Reading a nanobody's interface with MlaD

A glutamate at the end of a strand marks this site on MlaD, a bacterial protein that helps maintain outer membrane lipid asymmetry. Around it lie acidic loops and a strand bearing a hydrophobic leucine. All structures and binding effects here are computed rather than measured, and may be mistaken.

Target: MLNGYKIKARFDNIGGLKVKAAVTMAGVRIGRVSDITFDTGKYQAVVTMDVDGRYKTLPTDTSATILTAGLLGEQYVGLEPGAEEEYLKEGDTIRLTQSAIVLEKLIGQFVTSFAAGESKSK

Starting nanobody: QVQLVESGGGLVQPGGRLRLSCAASGFIVENAKMQWYRQSPGTERELVAAITSLGAIIDYGDSVKGRFTISRDNAKTTVYLEMNSLKPEDTATYYCSARDGGDGYWGRGTQVTVSS

A model of the two together, with the target as the first chain:
């Protein structure tokens, strides 16, 4: 990765995300996860990403989501651009993040949502 | 031509509720991340909430967390912001935004005023 730059993102839960995981935009690998640390002050994971220097026009309101390739696949970071005119630079932190989906939490949320919604549809 | 048209703003008392709408046209709305921003006079524009093309909801900032909810209806090409427990600090012009192609687009905004 030539002339890359580092950006950070904070997540409440990164699931199984690992260093060297892909960082993608529109399904294209544009970088990799280079470091993962835990912030004891905010109780959040801090993910550092090395973005290839060719991709300098990522808006400051770009969002980062932890995604899974298939059911048993590796986890990776998916970036989606926003509408801001300014771009992320070396050392910037992405403000918009969505943590990894944990299957047990998803099932629990569906049960709670169905119970609230289905009960009222009677 | 991309158009984003906000509506539903108004004057409400503290503790009140409002539902903002953003009618979008001129691009494939279901492929875009949609966002709500707000701006008070003399301040920089700040992100309120975002919803990804896959429907993941990103509530931004502790000041609105738990009170505001973003949603989208791709069949009607409309994005919503449900605002509950409104405070005077929420007084601002609210903008809908999205990116299509290489360009970011912004609506003209709708005014929300929270005052007793």

Numbering runs sequentially along each chain, not by an antibody scheme. Each candidate changes the nanobody serving as the reference, the best design so far, beginning with the starting sequence.

What happens with leucine in place of Gly55 and histidine in place of Asp100?

Result: Predicted affinity is far lower. Neither original residue holds steady contact with MlaD, and the candidate cannot be placed reliably, so contacts do not explain the loss.

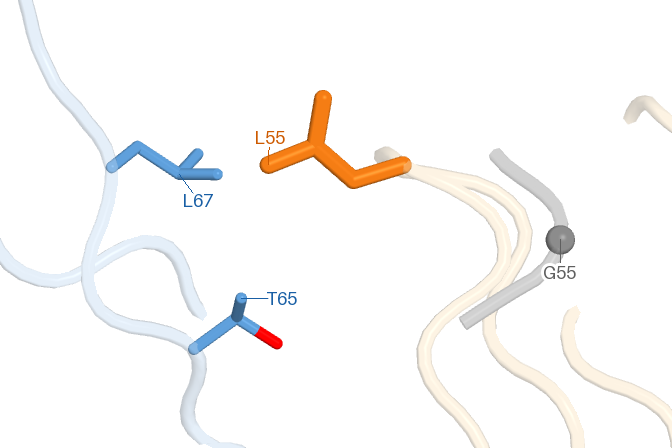
Leucine replacing Gly55 near target Thr65 and Leu67, overlaid on the reference pose, with old in gray, new in orange and target in blue. Each close-up shows one of several predicted models, with close polar atoms joined by dashes; the discussion ignores those that don't recur across predictions.

What about threonine in place of Asn31 and valine in place of Asp100?

Result: This ranks far lower, with an uncertain binding position. Again, neither original residue has a steady partner. Both candidates so far remove Asp100, which might support the CDR3 loop indirectly.

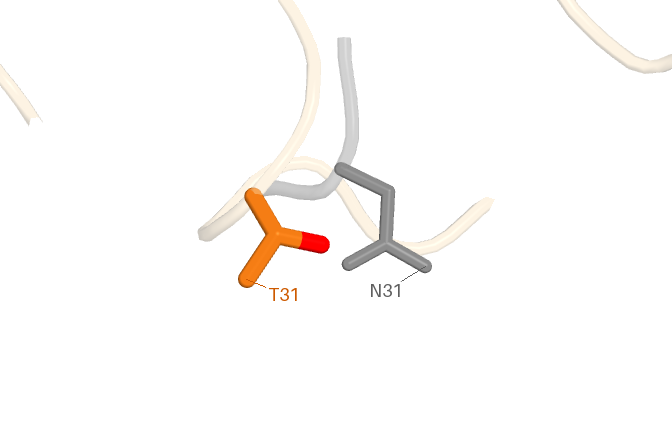
Threonine replacing Asn31, with no target residue near enough to draw.

How does proline in place of Thr52 fare with glycine in place of Arg99?

Result: The pair comes out far behind in the prediction, with no dependable pose. Thr52 only grazes MlaD, but Arg99 rests against target Pro59 and Pro81 and hydrogen-bonds to the backbone of Gly82 and Glu84. Glycine has no side chain to do this, and proline may distort CDR2.

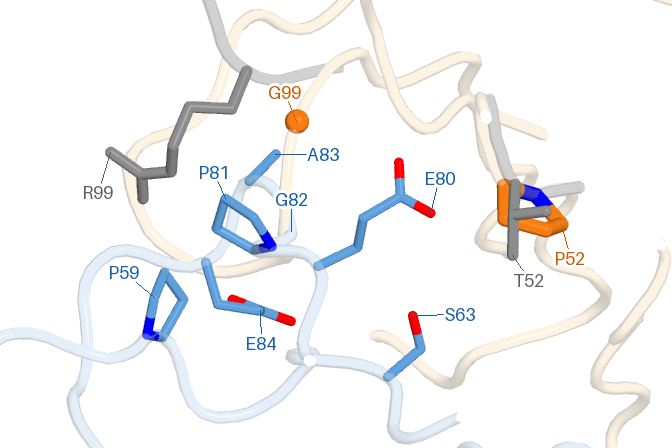
Glycine replacing Arg99 and proline replacing Thr52, overlaid on the reference pose near target Pro59, Glu80 and Pro81.

What follows from aspartate in place of Ser53 and valine in place of Ile58?

Result: They are expected to reduce affinity greatly. In the reference, Ser53 hydrogen-bonds to target Glu80, and Ile58 lies against target Leu96 and Thr97. The new geometry is unclear, but aspartate could repel the glutamate, and valine offers less hydrophobic surface.

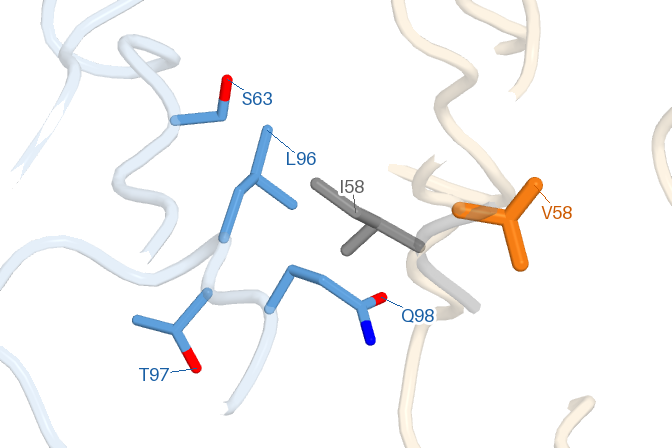
Valine replacing Ile58, overlaid on the reference pose near target Leu96 and Thr97.

And leucine in place of Ser53, with phenylalanine in place of Tyr105?

Result: Predicted affinity is much lower, and no trustworthy pose emerges. Leucine lacks the hydroxyl that serine offers target Glu80. Tyr105 only brushes target Ala83, though its change may contribute.

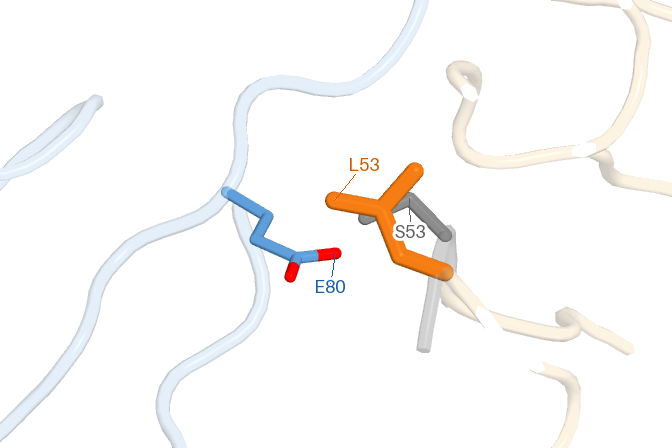
Leucine replacing Ser53 beside target Glu80.

What comes of alanine in place of Ile57 and lysine in place of Arg99?

Result: The candidate ranks far lower, its placement uncertain. Ile57 scarcely meets target Gln98. Lysine keeps the charge of Arg99 but lacks its flat guanidinium group, which may matter for bonding to the target's backbone.

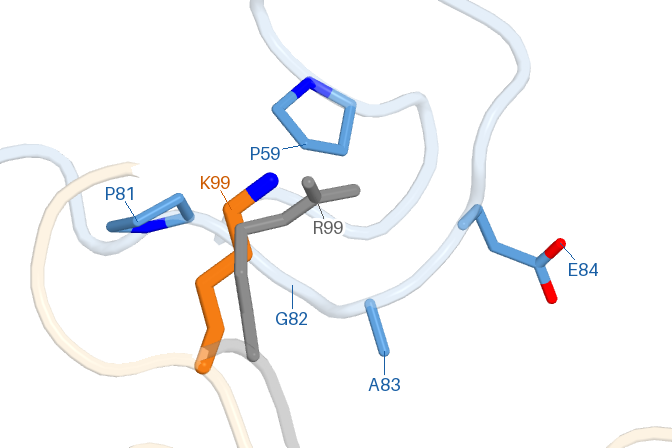
Lysine replacing Arg99 near target Pro59, Pro81, Gly82 and Glu84.

How about aspartate in place of Lys33 and threonine in place of Ile58?

Result: They fall far behind in the prediction, without a reliable pose. Lys33 hydrogen-bonds to target Ser63 and the backbone of Asp61 and Glu80. Aspartate is probably unwelcome among those acids, and threonine is a more polar partner for target Leu96.

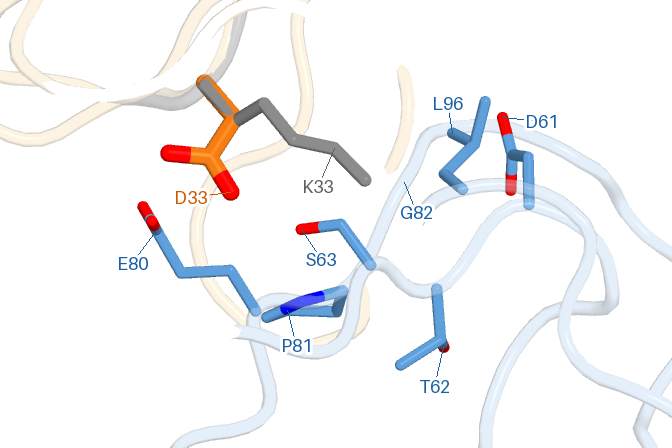
Aspartate replacing Lys33, overlaid on the reference pose near target Asp61, Ser63 and Glu80.

What does tyrosine in place of Ser53 do alongside tryptophan in place of Ala98?

Result: Predicted affinity is sharply lower. Ser53 bonds to target Glu80, while Ala98 grazes target Ala83. Large rings may crowd both spots, though the model is too uncertain to show it.

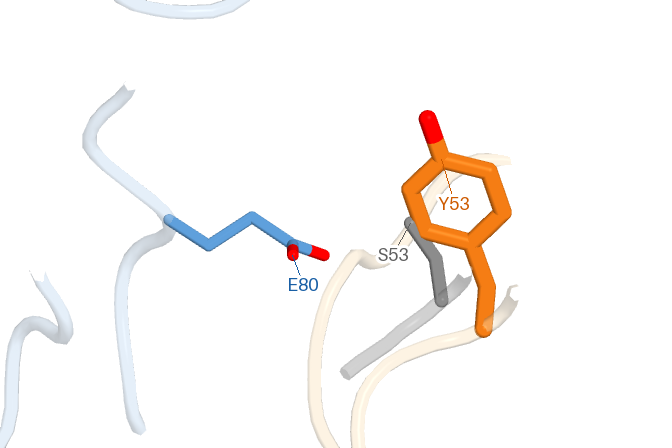
Tyrosine replacing Ser53, overlaid on the reference pose beside target Glu80.

What about glutamate in place of Gln35 and methionine in place of Ala50?

Result: This ranks far lower and cannot be positioned confidently. Gln35 lightly touches target Asp61, among others, and Ala50 skims target Leu96. Charge repulsion and crowding are plausible causes.

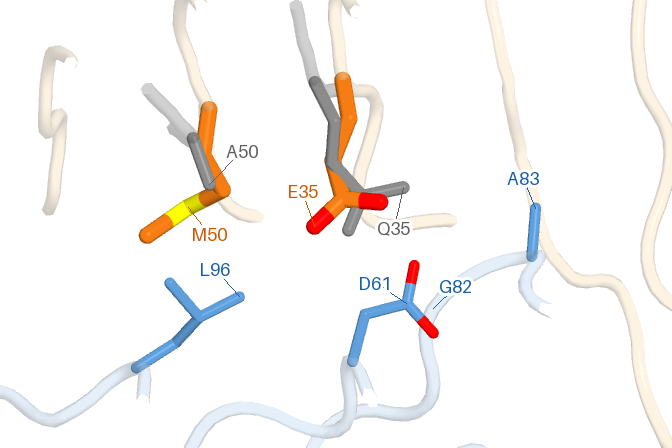
Glutamate replacing Gln35 and methionine replacing Ala50 near target Asp61 and Leu96.

How does proline in place of Ser97 fare with tyrosine in place of Arg99?

Result: Predicted affinity is lower. Proline meets target Ala83 more fully than serine does. Tyrosine lies against target Pro81 and Gly82 but loses arginine's Pro59 contact and backbone hydrogen bonds, suggesting that packing alone is a poor substitute.

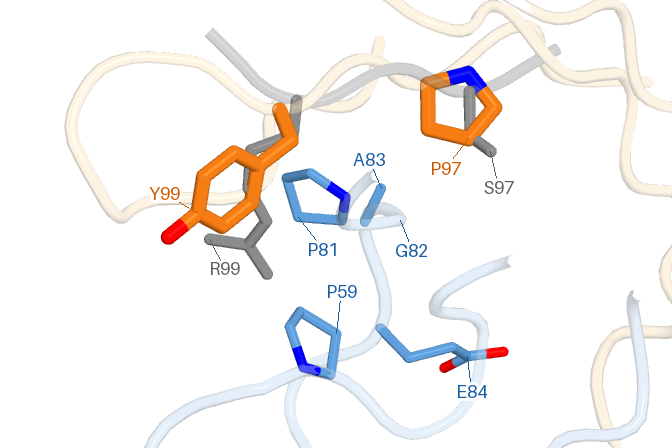
Tyrosine replacing Arg99 and proline replacing Ser97 near target Pro81, Gly82 and Ala83.

What happens with glutamine in place of Ile58 and aspartate in place of Gly104?

Result: The pair is expected to reduce affinity greatly, and its pose is doubtful. Glutamine may suit target Leu96 poorly. Gly104 grazes target Ala83, so aspartate could bring negative charge near neighboring Glu84.

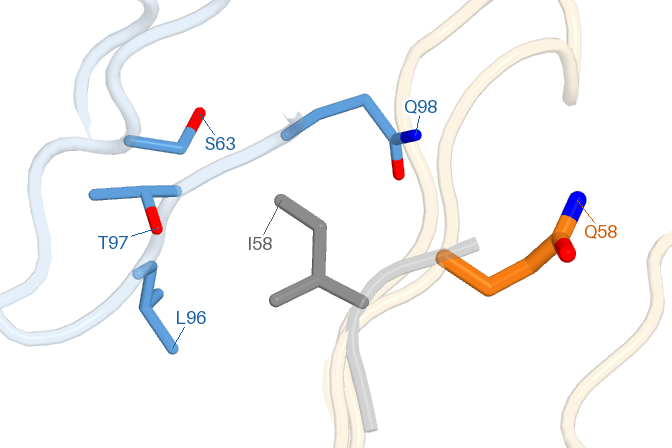
Glutamine replacing Ile58, overlaid on the reference pose near target Leu96 and Thr97.

And glycine in place of Lys33, with alanine in place of Gln35?

Result: The candidate comes out far behind in the prediction, with no settled placement. Trimming both side chains presumably leaves a gap opposite target Asp61, Ser63 and Glu80.

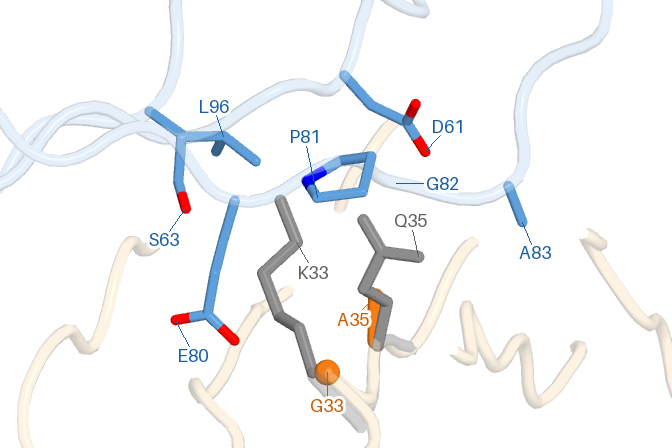
Glycine replacing Lys33 and alanine replacing Gln35, overlaid on the reference pose near target Asp61, Ser63 and Glu80.

What follows from arginine in place of Ser53 and lysine in place of Asp103?

Result: This ranks lower, and its geometry is unresolved. Asp103 has no steady target partner. Arginine complements target Glu80 in charge, but may not fit where serine forms its hydrogen bond.

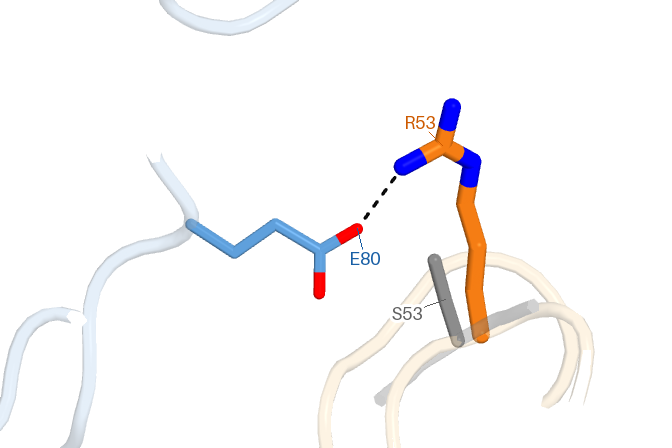
Arginine replacing Ser53 beside target Glu80.

What comes of aspartate in place of Ala56 and serine in place of Gly104?

Result: Predicted affinity is lower. Ala56 rests against target Gln98, and Gly104 brushes target Ala83. Without a reliable new pose, the contacts leave the cause open.

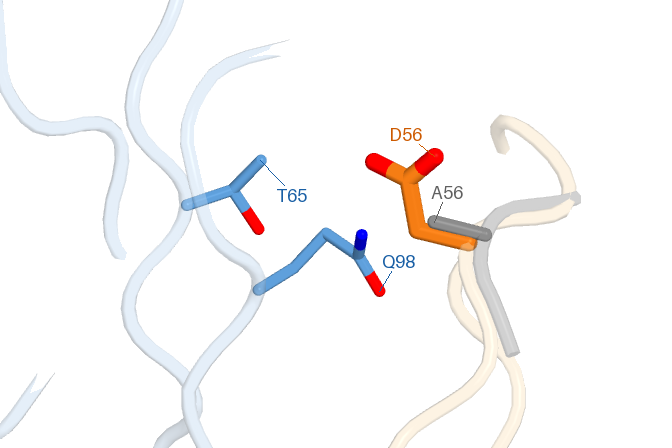
Aspartate replacing Ala56, overlaid on the reference pose near target Thr65 and Gln98.

How about asparagine in place of Lys33 and threonine in place of Ala98?

Result: The candidate ranks higher and becomes the reference, the first to displace the start. Asparagine keeps hydrogen bonds to target Ser63 and the Glu80 backbone, and trades the backbone of Asp61 for that of Pro81. Threonine, like alanine, only grazes target Ala83, but nanobody Gln35 gains a hydrogen bond to that residue's backbone. Positive charge at position 33 seems dispensable, though neither change can be credited alone.

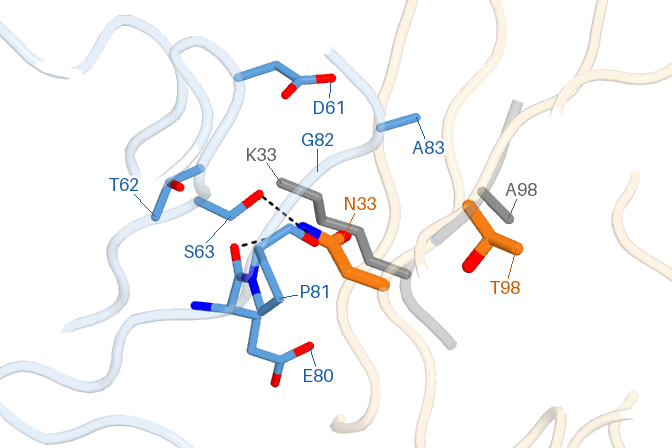
Asparagine replacing Lys33 and threonine replacing Ala98 near target Ser63, Glu80, Pro81 and Ala83.

What about methionine in place of Asn33 and alanine in place of Ser97?

Result: These are expected to enhance affinity, and both enter the reference. Methionine gives up asparagine's hydrogen bonds and nestles against target Ser63 and Glu80, while position 97 still skims target Ala83. Nanobody Gln35 gains a hydrogen bond to target Asp61, and nanobody Ala56 loses its packing against target Gln98. Filling the space at position 33 may matter more than bonding there, although alanine could share the credit.

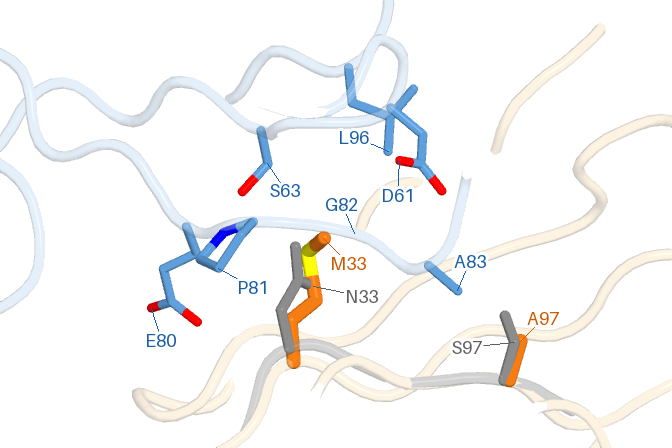
Methionine replacing Asn33 and alanine replacing Ser97 near target Ser63, Glu80 and Ala83.

What does glutamine in place of Ser53 do alongside serine in place of Gly104?

Result: The pair comes out behind in the prediction. Ser104 touches target Ala83 and hydrogen-bonds to its backbone, and nanobody Gln35 settles against target Gly82. Gln53, however, bonds to target Glu80 only through its own backbone, and losing the side-chain bond may outweigh those additions.

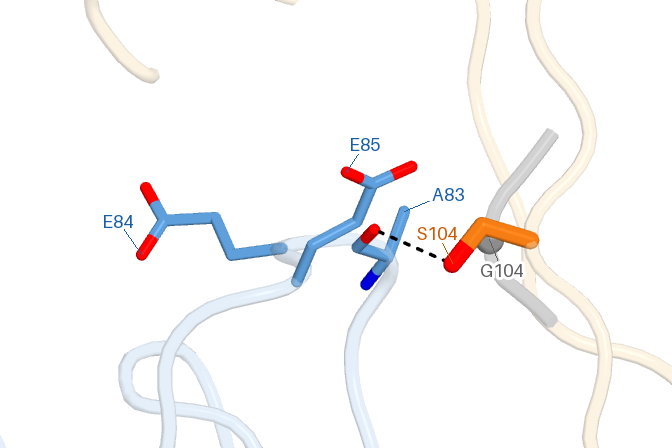
Serine replacing Gly104 near target Ala83, Glu84 and Glu85.

How does alanine in place of Ser53 fare with serine in place of Ile58?

Result: Predicted affinity is lower, so the reference stands. Ala53 retains only its backbone bond to target Glu80. Ser58 gives up target Leu96 and merely brushes Gln98, while nanobody Tyr60 loses target Arg95. New contacts from nanobody Leu54 to target Glu80, and from nanobody Gln35 to target Gly82, apparently do not compensate.

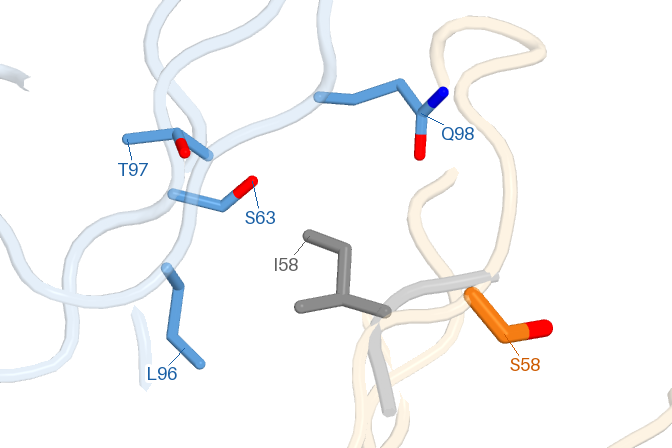
Serine replacing Ile58 near target Leu96 and Gln98.

The best design overall carries methionine in place of Lys33, alanine in place of Ser97 and threonine in place of Ala98. It ranks far higher than the start, and its interface is predicted with moderate confidence.

Final nanobody: QVQLVESGGGLVQPGGRLRLSCAASGFIVENAMMQWYRQSPGTERELVAAITSLGAIIDYGDSVKGRFTISRDNAKTTVYLEMNSLKPEDTATYYCATRDGGDGYWGRGTQVTVSS

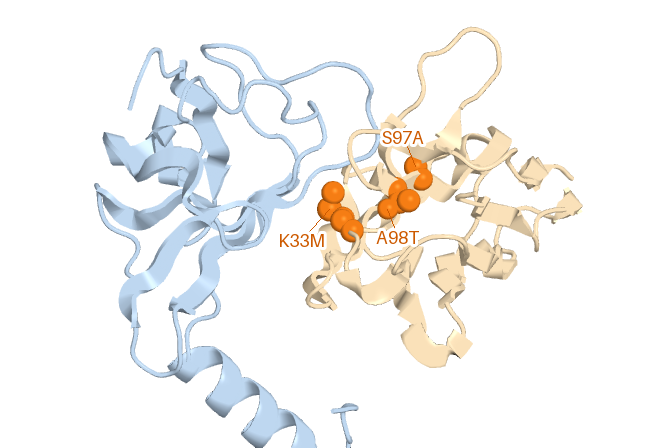
The final complex, with MlaD pale blue, the nanobody pale orange and side chains differing from the start as orange spheres.

What, then, does MlaD want from a binder? Around target Glu80, the predictions favor a small hydrogen-bond donor, nanobody Ser53, flanked by Thr52 against Glu80 and Leu54 against target Leu67. At nanobody position 33 they favor a neutral side chain that reaches target Ser63 and Glu80, with methionine in the best design. Nanobody Arg99 combines packing against the target's prolines with bonds to its loop backbone. Nanobody Gln35 and Tyr37 supply polar partners for target Asp61, while nanobody Leu47, Ile58 and Tyr60 give hydrophobic cover to target Leu96, and nanobody Trp106 covers target Ala83.

The predictions disfavor new acids near the target's acids, glycine at position 33, smaller or more polar residues at 58, and the tested replacements for Ser53, Arg99 and Asp100. Because every change comes paired with another, each of these preferences remains an inference.